# Exploring a helical minibinder against a bacterial cytochrome c

Our target is a cytochrome c from Pseudomonadota, a member of a family of heme proteins known for carrying electrons.

Here is its sequence: MRAGWLSASIALLMPTPVLAGTGDVGRQLYEQRCAICHGADLRGTGPLAHKSNPPTIDLTAPPFRRRLATYPGVIVASVVLRPNGDLIPRVLRENNVHIPPHRWTADDLRAVDAYIRGYLRQHR

And here is the 68-residue minibinder we start from: LKELIKKLKNKTFSILDKEFSKLEKELDKVLSSSDPHSHHSQEKAKAIKSSFKIVTELALIAVDIFNQ

The site combines helices and loops. The target's Val76, Ala77, Val80, Leu81 and Leu109 offer a nonpolar surface. Along its borders lie the Tyr71–Pro72–Gly73 loop, a loop around Trp104, and the positive charges of Arg67, Arg82 and Arg110. The binder meets this site with two helices.

Every structure and every change in binding we discuss is a computational prediction, and none is an experimental observation. Each round makes its substitutions in the running best and is compared with it.

## Ala59Val

The Ala59Val form of the binder is predicted to grip the target more tightly. On the second helix, alanine touches the target's Leu81, while valine reaches Val80 as well. Its extra methyl groups probably fill nonpolar space, although binder residues Leu16 and Asn67 each give up a contact. We carry Val59 forward.

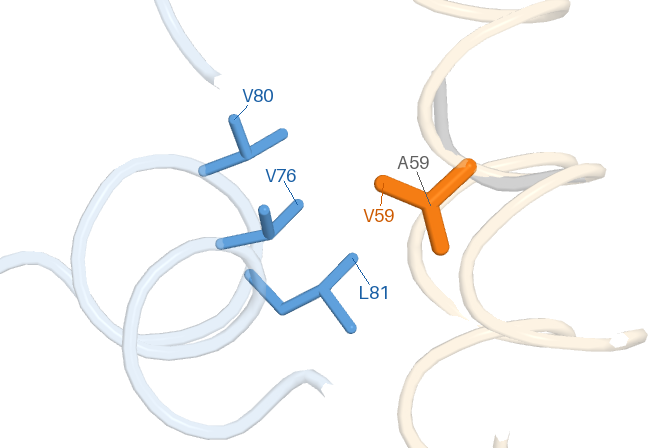
Ala59Val beside Val76, Val80 and Leu81, with the old side chain gray, the new one orange and target residues blue. In every panel, a dashed line is a polar contact in that particular model; a bond that most other predictions lack is treated as absent in the text.

## Leu16Gly and Asn67Ser

It seems that Leu16Gly with Asn67Ser, placed in the running best, is very unfavorable to predicted binding. Leu16, on the first helix, only grazes the target's Leu81, and Asn67, on the second, hydrogen-bonds to the target's Trp104 backbone. The variant cannot be placed reliably. Glycine may loosen the helix, or serine may fall short of that bond. We keep neither.

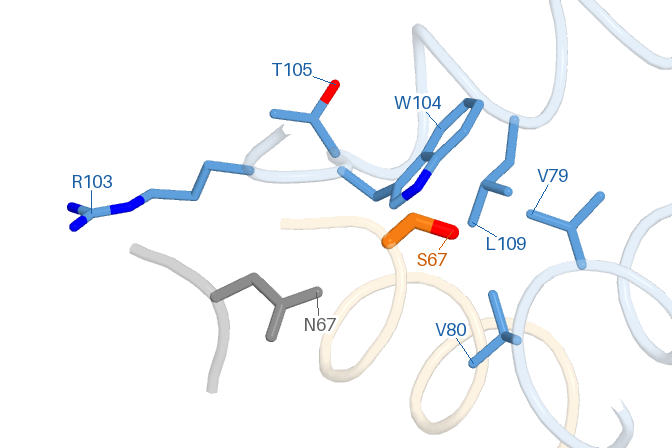
Asn67Ser near the target's Arg103, Trp104 and Thr105, with the variant laid onto the earlier pose.

## Val59Trp

Computed scoring of Val59Trp against the target places it far below the running best. Valine sits against the target's Val80 and Leu81, but with tryptophan no dependable arrangement emerges. The space presumably suits something larger than alanine and much smaller than a double ring. Valine stays.

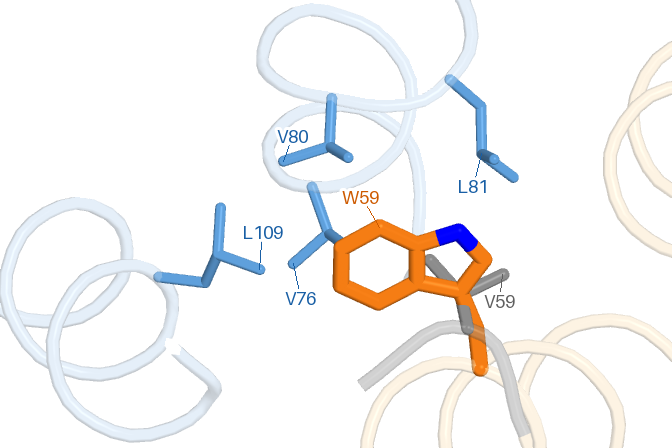
Val59Trp among the target's Val76, Val80, Leu81 and Leu109.

## Leu60Met and Asp64Ser

With Leu60Met and Asp64Ser, the binder is predicted to grip far less tightly. On the second helix, Leu60 nestles among the target's Val76, Ala106, Leu109 and Arg110, while Asp64 hydrogen-bonds to the Ala106 backbone. The variant's placement is uncertain. Either a more flexible side chain or a shorter, uncharged one could be responsible, and we drop both.

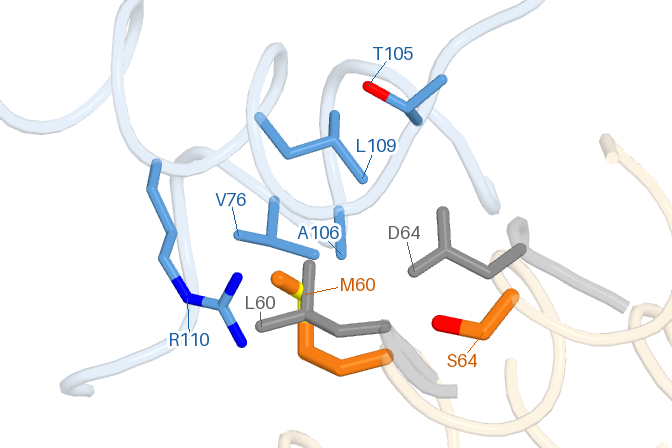
Leu60Met and Asp64Ser near the target's Val76, Ala106, Leu109 and Arg110.

## Glu24Trp

Glu24Trp appears strongly unfavorable to modelled binding. This first-helix glutamate forms salt bridges with the target's Arg67 and Arg82 and touches Tyr71. Tryptophan leans against Arg67 and Val74 but offers no negative charge, and the binder's Asp17 and Ser21 also lose their bonds to Arg82. The lost charge pairing is the likely cost, so glutamate stays.

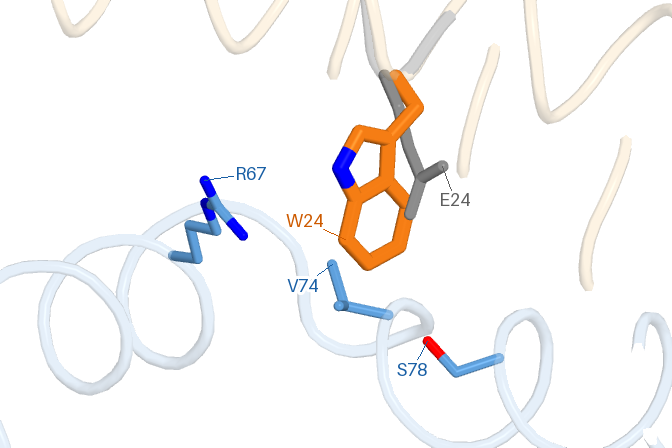
Glu24Trp near the target's Arg67, Val74 and Ser78, with the old binder laid onto the new pose.

## Leu16Pro

The prediction for Leu16Pro places it far below the running best, with no trustworthy bound structure. Since leucine hardly reaches the target's Leu81, that contact explains little. Proline lacks the backbone hydrogen a helix needs, so it probably distorts the first helix. We keep leucine.

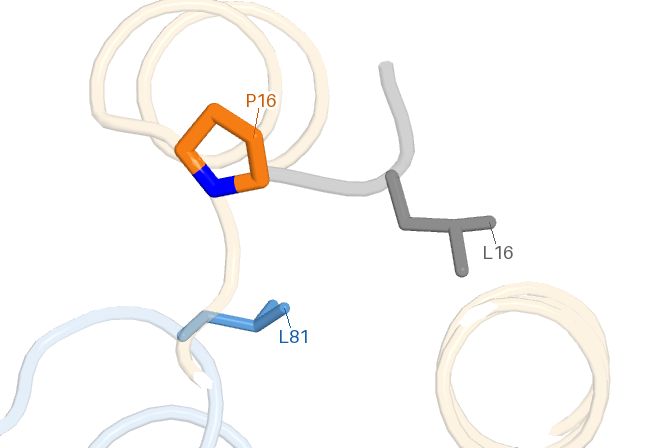
Leu16Pro near the target's Leu81, with the variant laid onto the earlier pose.

## Glu24Tyr and Asp64Asn

The form carrying Glu24Tyr and Asp64Asn is expected to hold the target much less tightly. Tyrosine still touches the target's Tyr71 but loses both salt bridges, while asparagine preserves the hydrogen bond to the target's Ala106. New contacts from the binder's Phe20 and Leu31 do not compensate. Suspicion falls on position 24, though both substitutions remove a charge, and neither is kept.

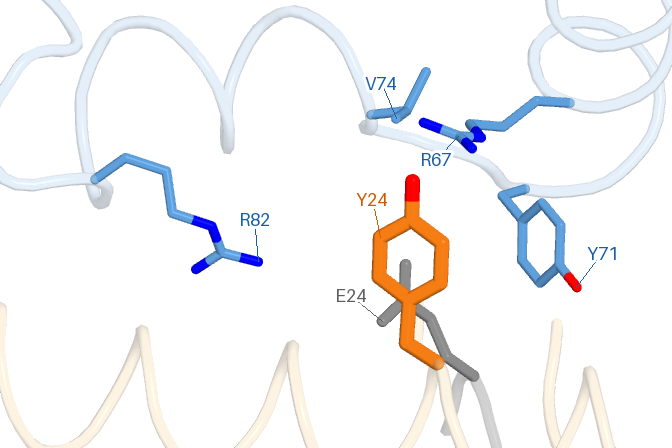
Glu24Tyr beside the target's Arg67, Tyr71, Val74 and Arg82.

## Glu24Asn

Glu24Asn, placed in the running best, looks highly unfavorable to predicted binding, and its position on the target is unresolved. Asparagine is small and polar, so bulk cannot be the whole story here. Like tryptophan and tyrosine, it lacks the charge that pairs with the target's Arg67 and Arg82, which is probably what matters. We leave Glu24 in place.

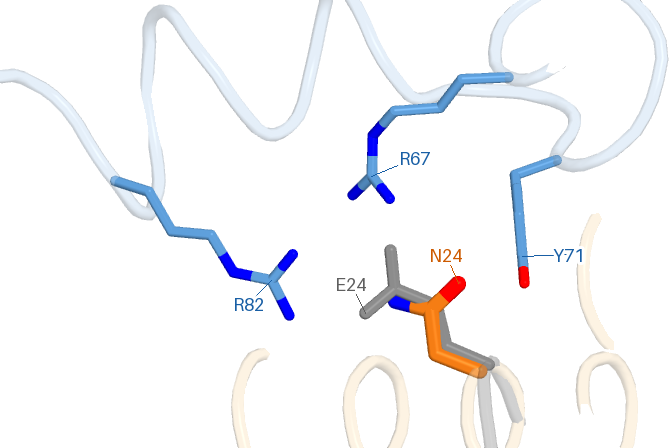
Glu24Asn near the target's Arg67, Tyr71 and Arg82, with the variant laid onto the earlier pose.

## Lys49Tyr

Modelling puts Lys49Tyr far below the running best. On the second helix, lysine touches the target's Pro72, and tyrosine adds Thr70. The binder's Phe20 and Asn67 gain contacts too, but its Thr56 and Val59 lose the target's Val76 and Val80, respectively. The ring may shift the helix, though these contacts hardly explain so large a drop. Lysine stays.

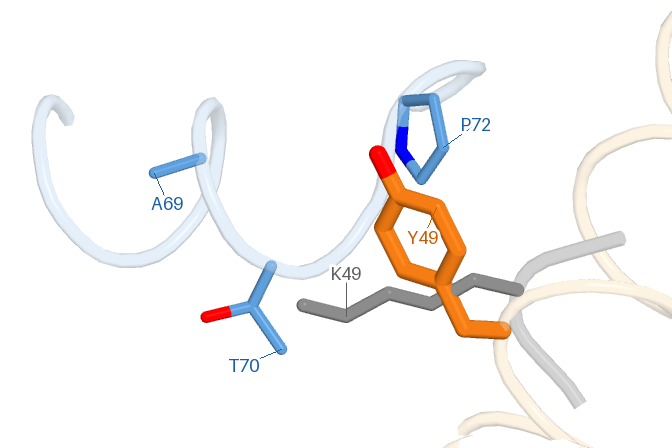
Lys49Tyr beside the target's Ala69, Thr70 and Pro72.

## Phe20Tyr and Lys53Arg

The form with Phe20Tyr and Lys53Arg is predicted to grip more tightly. On the first helix, tyrosine keeps phenylalanine's contacts with the target's Gly73 and Ala77, reaches Leu81, and hydrogen-bonds to the backbone of Pro72 and Val74. On the second, arginine touches the target's Pro72 just as lysine does. The new hydroxyl is an appealing explanation, but we cannot separate the substitutions. Both go forward.

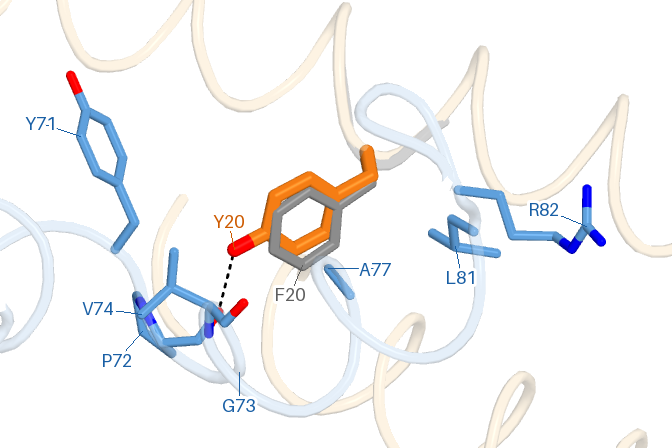
Phe20Tyr among the target's Pro72, Gly73, Val74, Ala77 and Leu81.

## Phe52Ala and Glu57Arg

It seems that Phe52Ala with Glu57Arg, both on the second helix, is inconsequential for predicted binding. Alanine keeps the target's Pro72 but loses Tyr71. Arginine gives up the salt bridge to the target's Arg110 and finds no lasting partner. Perhaps neither the ring nor the bridge is essential, or perhaps opposing effects cancel. The running best stands.

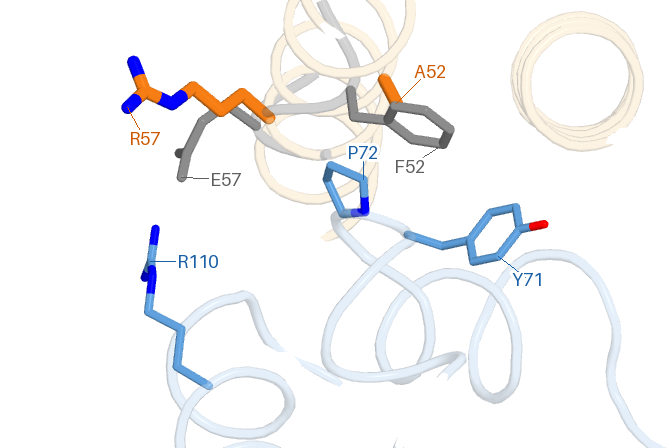
Phe52Ala and Glu57Arg with the target's Tyr71, Pro72 and Arg110.

## Tyr20Lys and Leu60Glu

Computed scoring places Tyr20Lys with Leu60Glu far below the running best. Lysine still touches the target's Ala77 and Leu81 but loses the backbone hydrogen bonds. Glutamate pairs with the target's Arg110, which the binder's Glu57 releases, and abandons Val76, Ala106 and Leu109. Both substitutions put charge against nonpolar surface, so either could be costly. We discard them.

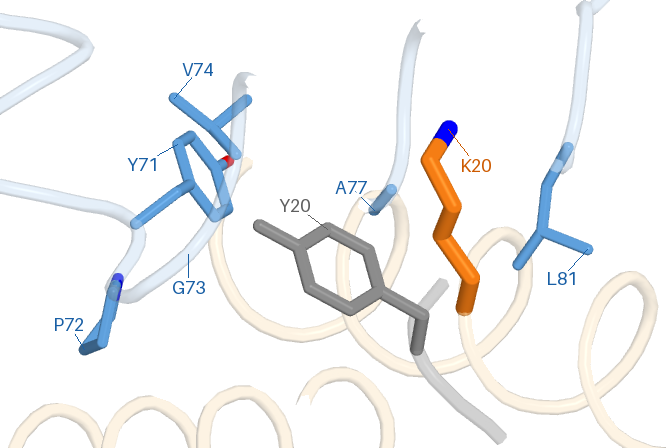
Tyr20Lys near the target's Pro72, Val74, Ala77 and Leu81.

## Asp64Thr

The Asp64Thr form is predicted to grip less tightly. Aspartate hydrogen-bonds to the target's Ala106 backbone, whereas threonine merely brushes that residue. Losing the bond may explain this, though the charge goes too, and asparagine earlier kept the bond in a pair that fared poorly. Aspartate stays.

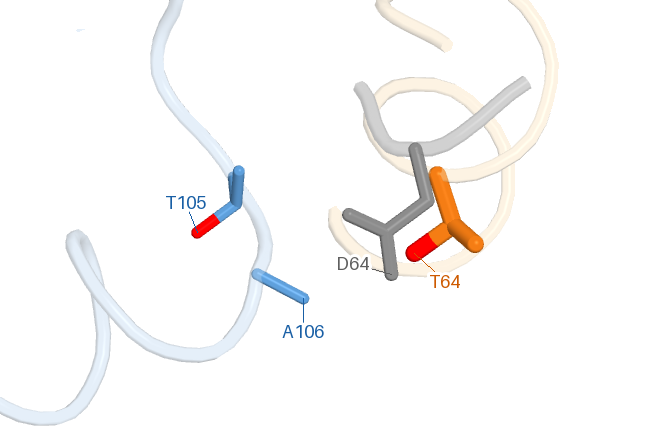
Asp64Thr beside the target's Thr105 and Ala106.

## Phe52Met

Phe52Met, placed in the running best, appears favorable to predicted binding. Methionine touches the target's Tyr71 and Pro72, just as phenylalanine does, and the binder's Lys49 now reaches the target's Thr70. A flexible chain may follow this loop better than a rigid ring, though the contacts say little about why. We carry Met52 forward.

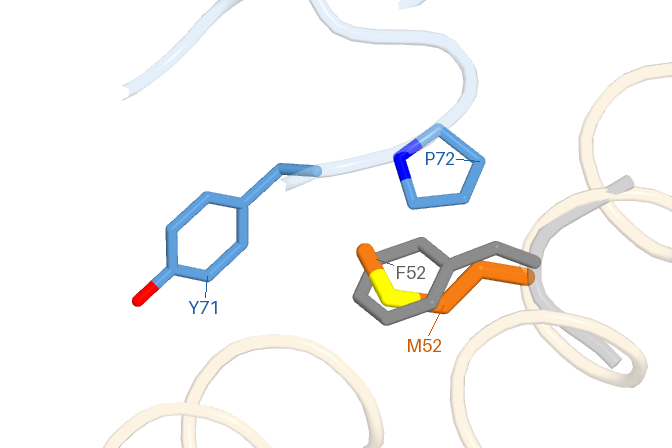
Phe52Met against the target's Tyr71 and Pro72.

## Asp17Leu

The calculation places Asp17Leu about level with the running best. Either side chain reaches the target's Leu81 from the first helix, and the contact with the target's Thr70 passes from the binder's Lys49 to its Leu27. Extra nonpolar character apparently buys little here, so we keep aspartate.

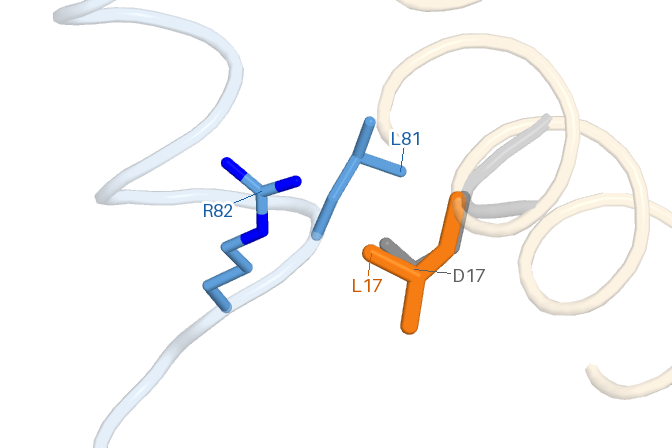
Asp17Leu near the target's Leu81 and Arg82.

## Asp28Phe and Leu60Trp

With Asp28Phe and Leu60Trp, the binder is expected to grip far less tightly. On the first helix, phenylalanine loses aspartate's hydrogen bond to the target's Tyr71 and scarcely meets it. Tryptophan touches the target's Val76 and Arg110 but loses Ala106 and Leu109. The missing bond, an oversized ring, or both could be responsible. Neither substitution stays.

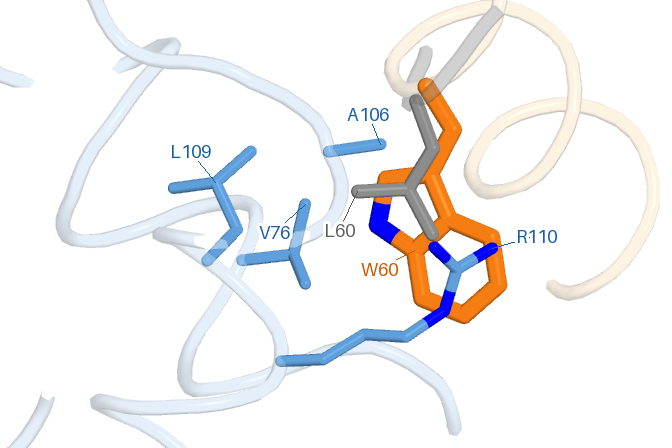
Leu60Trp among the target's Val76, Ala106, Leu109 and Arg110.

## Phe13Tyr

Phe13Tyr seems to matter little for predicted binding. From the first helix, tyrosine keeps the target's Val80 and adds Leu81. The binder's Asp17, Tyr20 and Ser21 engage the target's Arg82, while other contacts with Thr70, Tyr71 and Leu81 disappear. The gains and losses may simply balance, and phenylalanine stays.

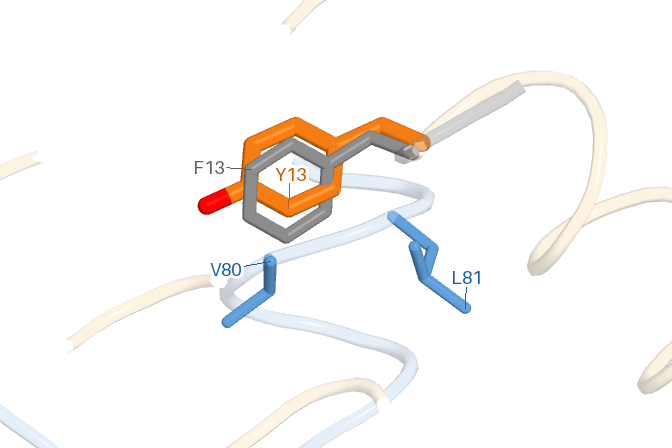
Phe13Tyr beside the target's Val80 and Leu81.

## What this target wants

The best design overall carries Phe20Tyr, Phe52Met, Lys53Arg and Ala59Val. It is predicted to bind far better than our starting design, and its modelled interface is a confident one.

Here is its sequence: LKELIKKLKNKTFSILDKEYSKLEKELDKVLSSSDPHSHHSQEKAKAIKSSMRIVTELVLIAVDIFNQ

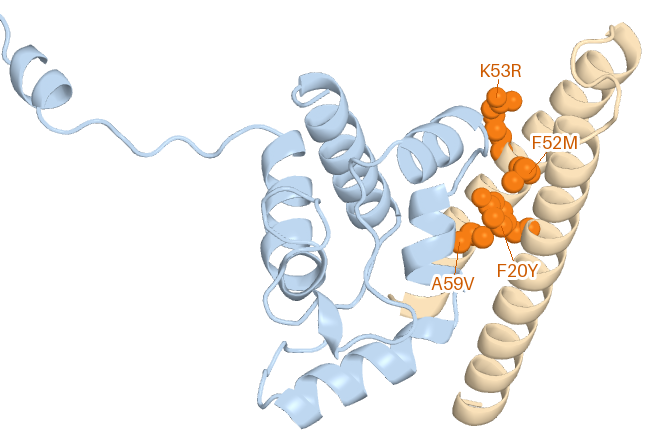
The final complex, with the target pale blue, the binder pale orange and the side chains that differ from the start as orange spheres.

The predictions favor moderately sized nonpolar side chains over the target's Val76, Val80, Leu81 and Leu109: valine at binder position 59 and leucine at 60, with Val63 alongside. Leu60 is only ever replaced in pairs, so that preference is less certain. Along the target's Tyr71–Pro72 loop, they favor methionine at binder position 52, and Tyr20 together with Arg53.

Around the edges, they favor a negative charge at binder position 24, facing the target's Arg67 and Arg82, and aspartate at 64, bonded to the target's Ala106 backbone. The binder's Asp28 and Asn67 also supply hydrogen bonds, though neither is tested alone. Binder positions 13 and 17 look more forgiving.

Finally, the predictions argue against neutralizing position 24, placing large rings at 49 or 59, putting proline into the first helix, and probably against bringing charges onto the target's nonpolar patch.